# Fitting a minibinder to a Streptomyces monooxygenase

This site on the antibiotic biosynthesis monooxygenase from Streptomyces sp. GS7 posed a problem of mixed chemistry. Valines, leucines and prolines lay among histidines, glutamines and exposed backbone, so a binder had to cover nonpolar surface while accommodating polar groups. All structures and outcomes here were computational predictions, judged at the interface rather than measured.

Target sequence: MQVMVRYTFRPERVDESVALLHAVHADLERARPRGQRYETCRLDGSGSFPALITSDGDPVAAPHHQLASFHRYLAALSEVCSEQPVATCVDEVGSYRPWETWA

Starting 88-residue minibinder: MSKKEKKKIKKILKKYLKKLNKYFKKQGLPTVKKKHVDEVVEELAKQPNVVKAAQKLLEAGEDSEEQQNKVLKVLFPFVAYAAQKYNQ

Co-folded model of the target and the binder:
């Protein structure tokens, strides 16, 4: 089950927001939770950061929700966002990753 | 969309907002205070993607675990944002 979330940050708070997101992604790489994908991109020339988040099962129990770094990111949202976050359910039509091992 | 369907959608949004509040409270995170719940539900009901998720739950039946989970996922980032925004 996949959701796309668009975060939009105030221009002067982008560096801070990126640092918070880097901490989230560093913790995910360290913990390596199974059954989760989490990708965050920045739209070129903007303060808009779409994230694609895939996880199975109960959304409340998703692995990234347990991270202290993610809690810190959530706690900052009201101060760093210039627009309210927007989320939508998405279906994966296809994916390709050149660095994945053969399985 | 009929006035009756809009009422049903807002009822769903309020139900799952309260469920997210329980989760945030367990995690030690800010929650949407009771006095702001109806205002947050009104803001959620303005978002087409949120309304669509709630409509799909009504169409599938409110006991559909898959559609319940989709509603929760769509609500989560906005509710986390709103819990702090409305405390200021």
């Amino acid at each position: 089950m996949q959701v796309m979330v668009r975060y939009t940050f105030r221009p002067e708070r982008v560096d801070e927001s990126v640092a918070l997101l880097h901490a989230v992604h560093a913790d995910l790489e360290r913990a390596r939770p199974r059954g989760q994908r989490y990708e965050t991109c920045r739209l070129d020339g903007s303060g808009s950061f779409p994230a694609l988040i895939t996880s199975d099962g109960d959304p409340v129990a998703a692995p990234h929700h347990q991270l202290a770094s993610f809690h810190r990111y959530l706690a900052a949202l009201s101060e760093v966002c210039s627009e309210q976050p927007v989320a939508t359910c998405v279906d994966e039509v296809g994916s390709y990753r050149p660095w994945e091992t053969w399985a | 969309m009929s006035k009756k369907e809009k009422k049903k959608i807002k009822k769903i949004l309020k139900k799952y907002l309260k469920k997210l509040n329980k989760y945030f409270k367990k995690q030690g995170l800010p929650t949407v205070k009771k006095k702001h719940v109806d205002e947050v539900v009104e803001e959620l009901a303005k978002q087409p993607n949120v309304v669509k998720a709630a409509q799909k739950l009504l169409e599938a039946g409110e006991d559909s675990e898959e559609q319940q989970n989709k509603v929760l996922k769509v609500l989560f980032p906005f509710v986390a944002y709103a819990a702090q925004k409305y405390n200021q």

Each candidate was built on the running best, initially the starting design, and compared with it. All substitutions were in the binder.

## The target's strands and the face of binder helix 4

N49Q probably made no difference to binding. In binder helix 3, Asn49 had rested against target Thr88. The longer glutamine kept that contact and hydrogen-bonded to the backbone of target Ala87, but this was not enough to displace the starting design.

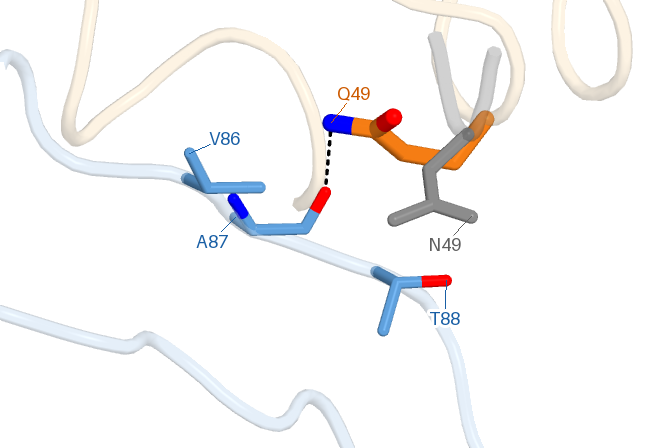
N49Q beside target Val86, Ala87 and Thr88, with the old side chain gray, the new one orange and target residues blue. Throughout, dashed lines are the polar contacts of just the one model drawn; the discussion ignores those that don't recur across predictions.

The way I saw the prediction, V74I + F78I was a non-event for binding. In helix 4, Ile74 extended valine's contact with target Thr88 to Ala87 and Cys89, while Ile78 kept target Gln84 and added Ala87. Binder Pro77 lost Ala87, so the packing may simply have been redistributed.

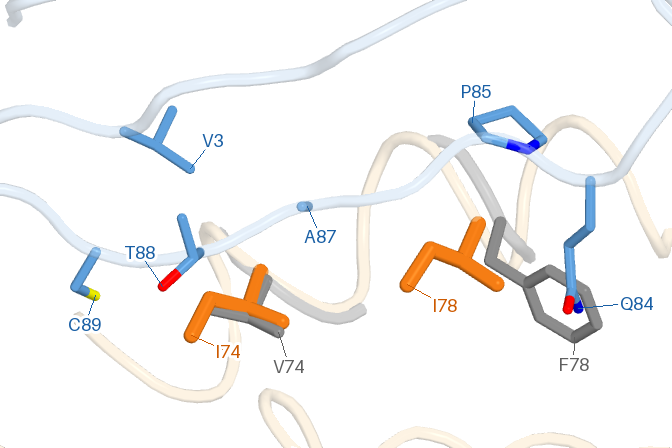
V74I + F78I near target Gln84, Ala87, Thr88 and Cys89.

Predicted binding with K70E + K73R held. Despite the charge reversal, Glu70 still lay against target Met1 and Cys89. Arg73 kept lysine's packing on target Met1, Val3 and Pro59, but traded hydrogen bonds to the Met1 backbone and Ser55 for ones to the backbone of Ser55 and Gly57.

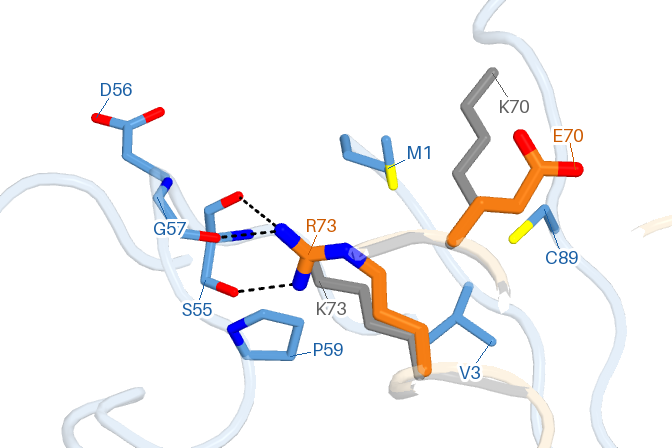
K70E + K73R with target Met1, Val3, Ser55, Gly57, Pro59 and Cys89.

With F76Y + Q88M, the binder appeared, in the model, to bind just as tightly. Tyr76 covered target His65 and Leu74 as phenylalanine had. In the binder's tail, Met88 gave up glutamine's hydrogen bond to target Ser78 and only grazed Ser78 and Glu79. Binder Tyr23 gained a hydrogen bond to target Gln66.

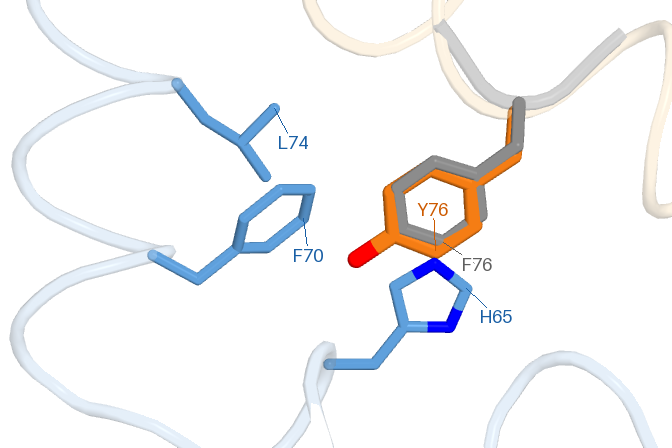
F76Y beside target His65, Phe70 and Leu74.

With K73P + F76Y in place, the target was predicted to be engaged better than by the running best. Pro73 kept target Val3 and Pro59 but shed lysine's hydrogen bonds and Met1 contact, while Tyr76 added target Phe70 to His65 and Leu74. Removing a charge from a largely nonpolar patch may have helped, though neither substitution was tested alone. The pair became the running best.

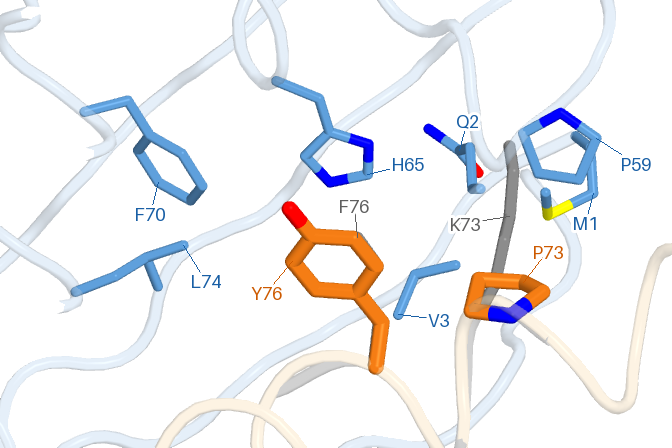
K73P + F76Y with target Val3, Pro59, His65, Phe70 and Leu74.

## Around the target's histidines

For predicted binding, Q27M + F78I was neutral. In helix 1, Gln27 had only skimmed target His65, Gln66 and His71, whereas methionine settled against His71. Ile78 retained phenylalanine's contact with target Gln84, again suggesting that position 78 did not require a ring.

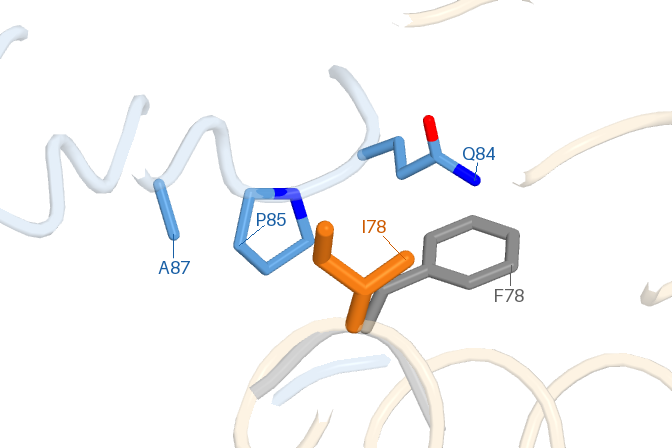
F78I beside target Gln84, Pro85 and Ala87.

L29S + L72P probably impaired binding severely. Binder Leu29, in a loop, had touched target His71, and Leu72 had touched target Val60. The new complex could not be modelled with confidence, leaving no contacts to interpret. Both substitutions removed nonpolar bulk, and proline may have distorted helix 4, although it had been accepted at neighboring position 73.

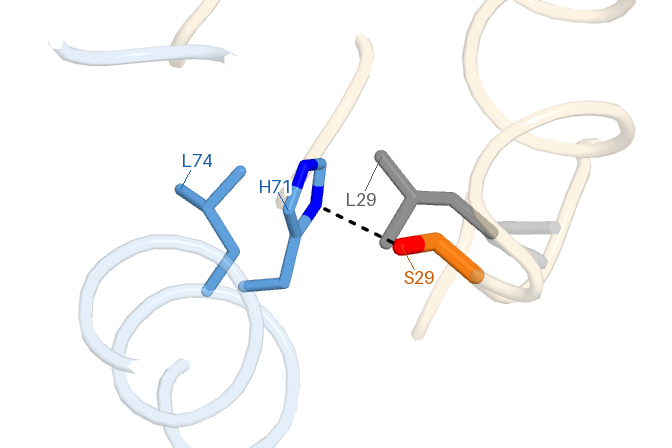
L29S near target His71 and Leu74.

As I read the prediction, Q27K was a loss for binding. Lysine replaced glutamine's glancing contacts with a hydrogen bond to target Gln66 and packing against His71. Those gains did not explain the result, though a positive charge beside the histidines may have been unwelcome.

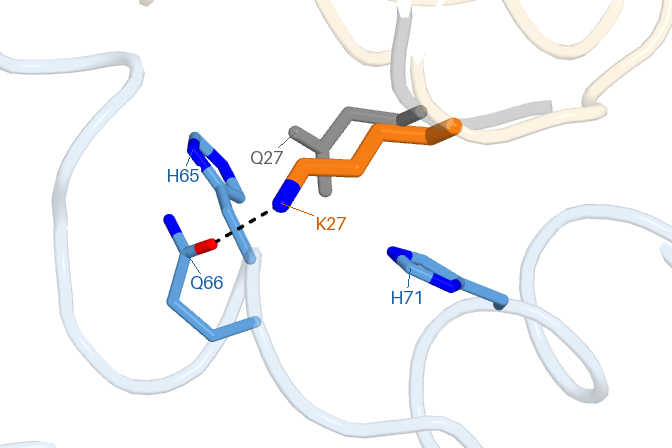
Q27K with target His65, Gln66 and His71.

Computed binding with Y76T worsened sharply. Tyrosine had spanned target His65, Phe70 and Leu74, while threonine hardly reached His65. Binder Tyr23 and Gln84 also lost hydrogen bonds to the target. I inferred that the broad ring filled a space that a short, branched side chain could not, and helped seat its neighbors.

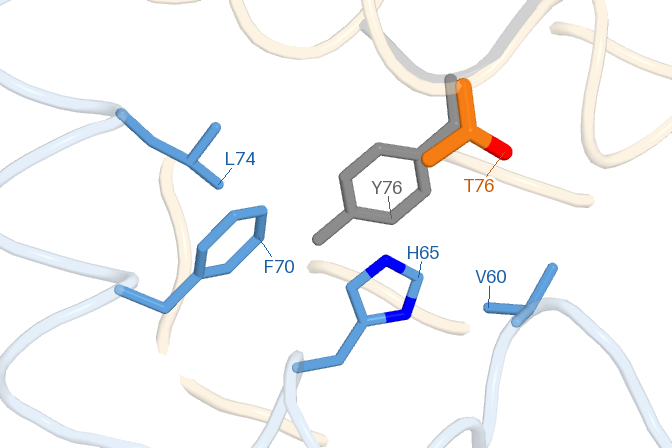
Y76T with target Val60, His65, Phe70 and Leu74.

## The borders of the site

With N69Y, the binder appeared to bind just as tightly in the prediction. Asn69, in helix 4, had contacted target Pro59, and tyrosine spread onto Gly57 and Asp58 as well. Covering more of this polar loop apparently offered little.

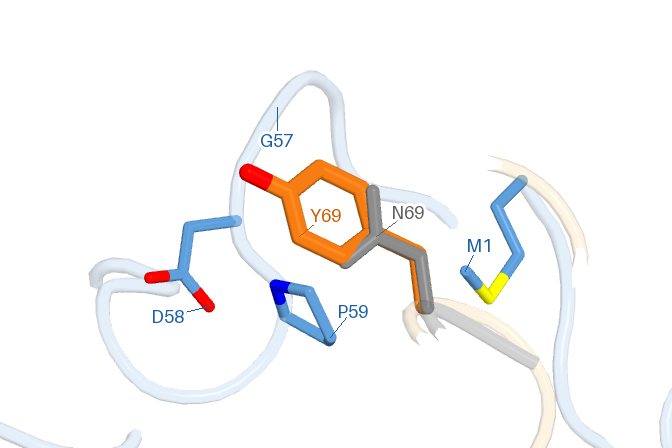
N69Y beside target Gly57, Asp58 and Pro59.

With N49I in place, the modelled target was engaged worse than by the running best. Isoleucine still touched target Thr88, but could not make the hydrogen bond to the Ala87 backbone that Asn49 formed in the running best. Since glutamine had been tolerated, this strand seemed to favor an amide partner.

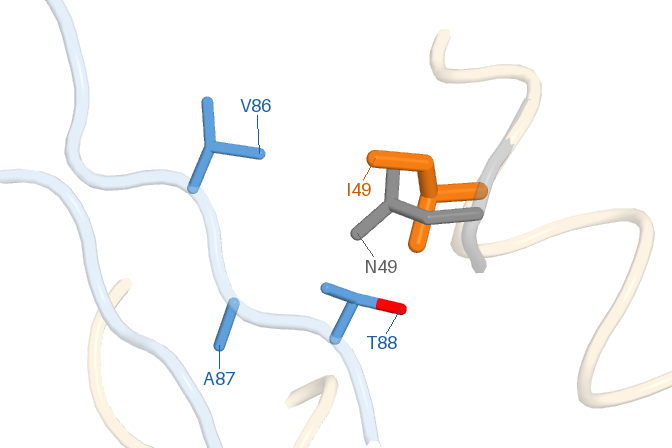
N49I beside target Val86, Ala87 and Thr88.

For expected binding, Y23R was detrimental. In helix 1, tyrosine had packed against target Val60 and hydrogen-bonded to its backbone and to Gln66. Arginine kept the packing but exchanged those bonds for a salt bridge with target Asp58. A flexible ion pair was plausibly a poor trade for a rigid ring with a well-placed hydroxyl.

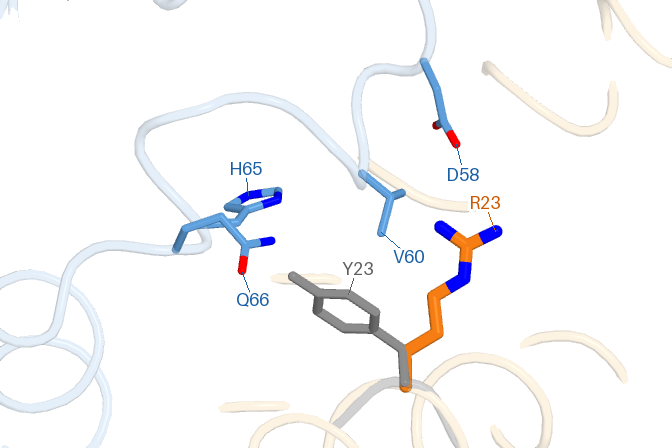
Y23R with target Asp58, Val60, His65 and Gln66.

Q27A probably impaired binding. Alanine touched target His71, where glutamine had brushed His65, Gln66 and His71. The contacts offered little explanation, but alongside the methionine and lysine results, this suggested a preference for a longer, uncharged side chain.

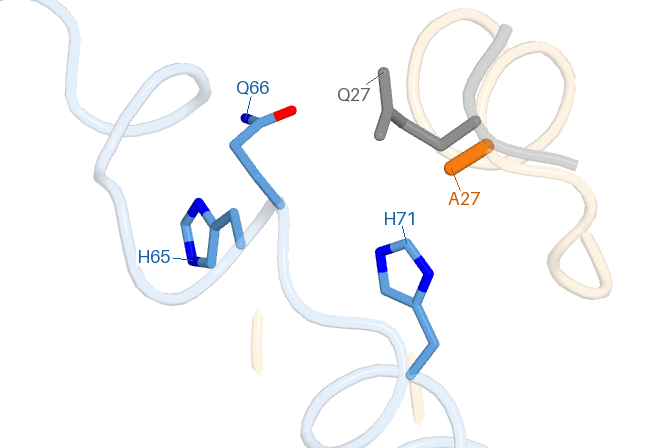
Q27A with target His65, Gln66 and His71.

## Along helix 4 to the tail

On my reading of the prediction, P73A was a gain for binding. Proline had contacted target Val3 and Pro59, whereas alanine contacted Met1 and Pro59. Binder Leu72 shifted from target Val60 to Pro59, and binder Val74 picked up Ala87. Alanine stayed small and nonpolar while restoring a backbone NH, which may have let the helix sit more comfortably. It was carried into the new running best.

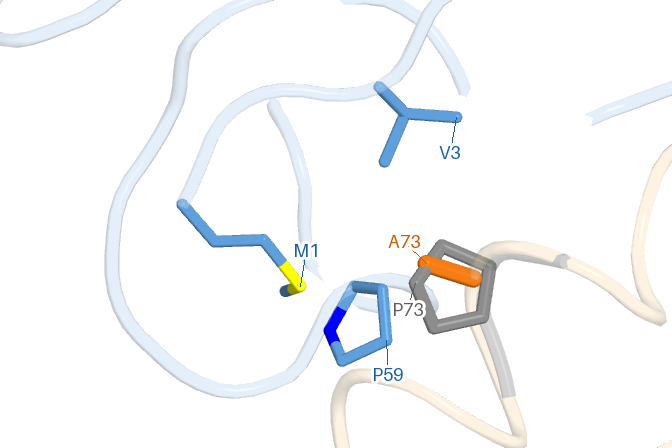
P73A with target Met1, Val3 and Pro59.

Predicted binding with P77S + Y81Q worsened. Binder Pro77 had covered target Val5 and Ala87; serine instead touched Tyr7 and Pro85, hydrogen-bonding to Tyr7. Gln81 kept target Leu77 and Pro85 but lost tyrosine's contacts with Ser78 and Gln84. Reduced nonpolar coverage was a plausible cause, though the substitutions' shares could not be separated.

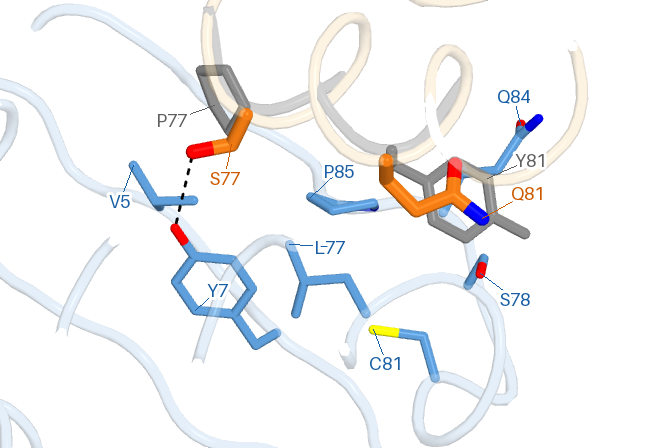
P77S + Y81Q with target Val5, Tyr7, Leu77, Ser78, Gln84 and Pro85.

With Y81M, the modelled binder appeared to bind just as tightly. Methionine preserved tyrosine's contacts with target Leu77, Ser78, Gln84 and Pro85 and added Cys81. This position seemed to need nonpolar bulk more than a ring or hydroxyl.

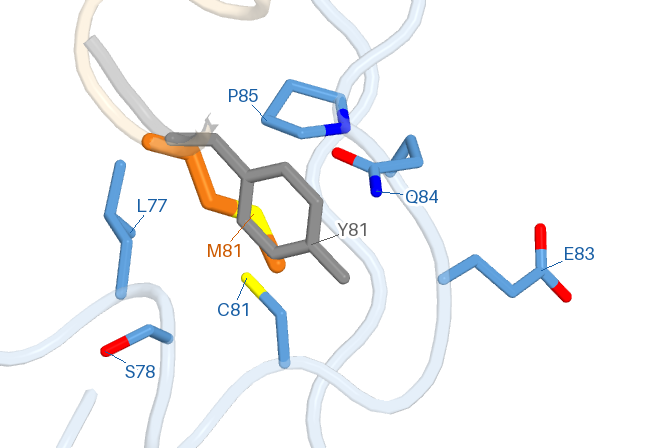
Y81M with target Leu77, Ser78, Cys81, Gln84 and Pro85.

With S2K + N69K in place, the target was predicted to be engaged as well as by the running best. Binder position 2, at the N-terminus, made no lasting contact with either side chain. Lys69 stayed against target Pro59 but dropped asparagine's hydrogen bond to the Gly57 backbone, which thus seemed dispensable.

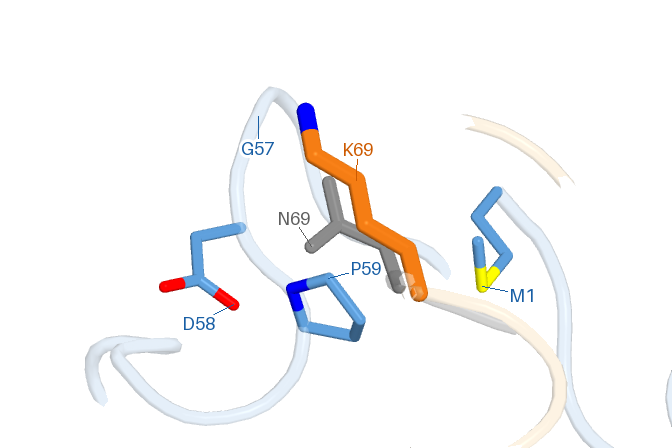
N69K near target Gly57, Asp58 and Pro59.

For computed binding, V74F + Y76T was strongly detrimental. Phe74 added target Cys89 to valine's contacts with Ala87 and Thr88, but Thr76 lost target Leu74 and scarcely met His65. Y76T alone had already caused a large predicted loss, making it the likely cause and leaving phenylalanine's own effect uncertain.

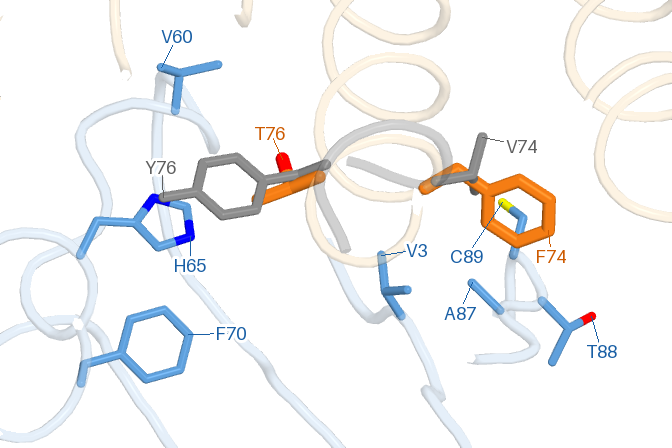
V74F + Y76T with target His65, Phe70, Ala87, Thr88 and Cys89.

Q88N probably made no difference to binding. The shorter amide lost glutamine's hydrogen bond to target Ser78 and found no stable replacement. As with Met88 earlier, this suggested that the binder's terminal residue contributed little.

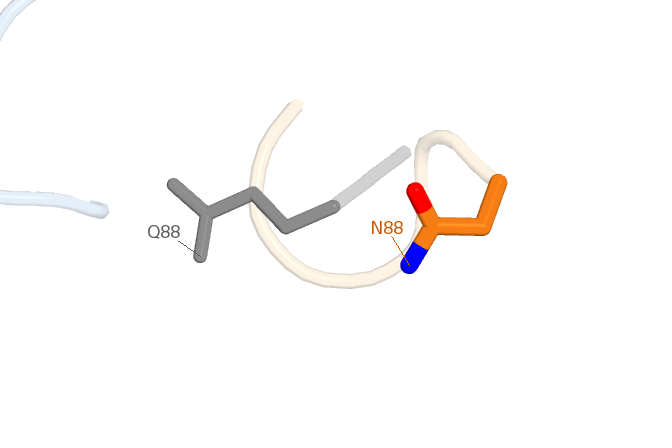
Q88N, with the old binder laid onto the new pose and no target residue close enough to be drawn.

## What this target wanted

The best design overall was the P73A candidate, which differed from the start by K73A + F76Y. Its interface was modelled with confidence, and its predicted binding was far better than the starting design's.

Final sequence: MSKKEKKKIKKILKKYLKKLNKYFKKQGLPTVKKKHVDEVVEELAKQPNVVKAAQKLLEAGEDSEEQQNKVLAVLYPFVAYAAQKYNQ

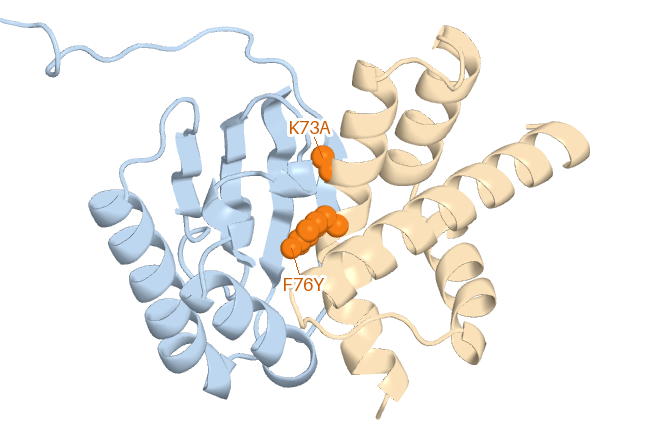
The final complex, with the target pale blue, the binder pale orange and the side chains that differ from the start as orange spheres.

Binder helix 4 carried most of the interface. The predictions favored an aromatic ring at position 76 against target His65 and Leu74, and a small nonpolar residue, best of all alanine, at 73 beside target Met1 and Pro59. They also supported keeping Pro77 over target Val5 and Ala87, with tyrosine or methionine at 81 against target Leu77 and Pro85.

Around that core, the predictions favored binder Tyr23 against target Val60, an amide at 49 beside the target's Ala87 backbone, and a longer uncharged residue at 27. Binder positions 69, 78 and 88 accepted the alternatives tried, and extra contacts alone did not reliably help.

The changes most clearly disfavored by the predictions were threonine at 76 and L29S + L72P. They also argued against P77S + Y81Q, arginine at 23, lysine or alanine at 27, and isoleucine at 49.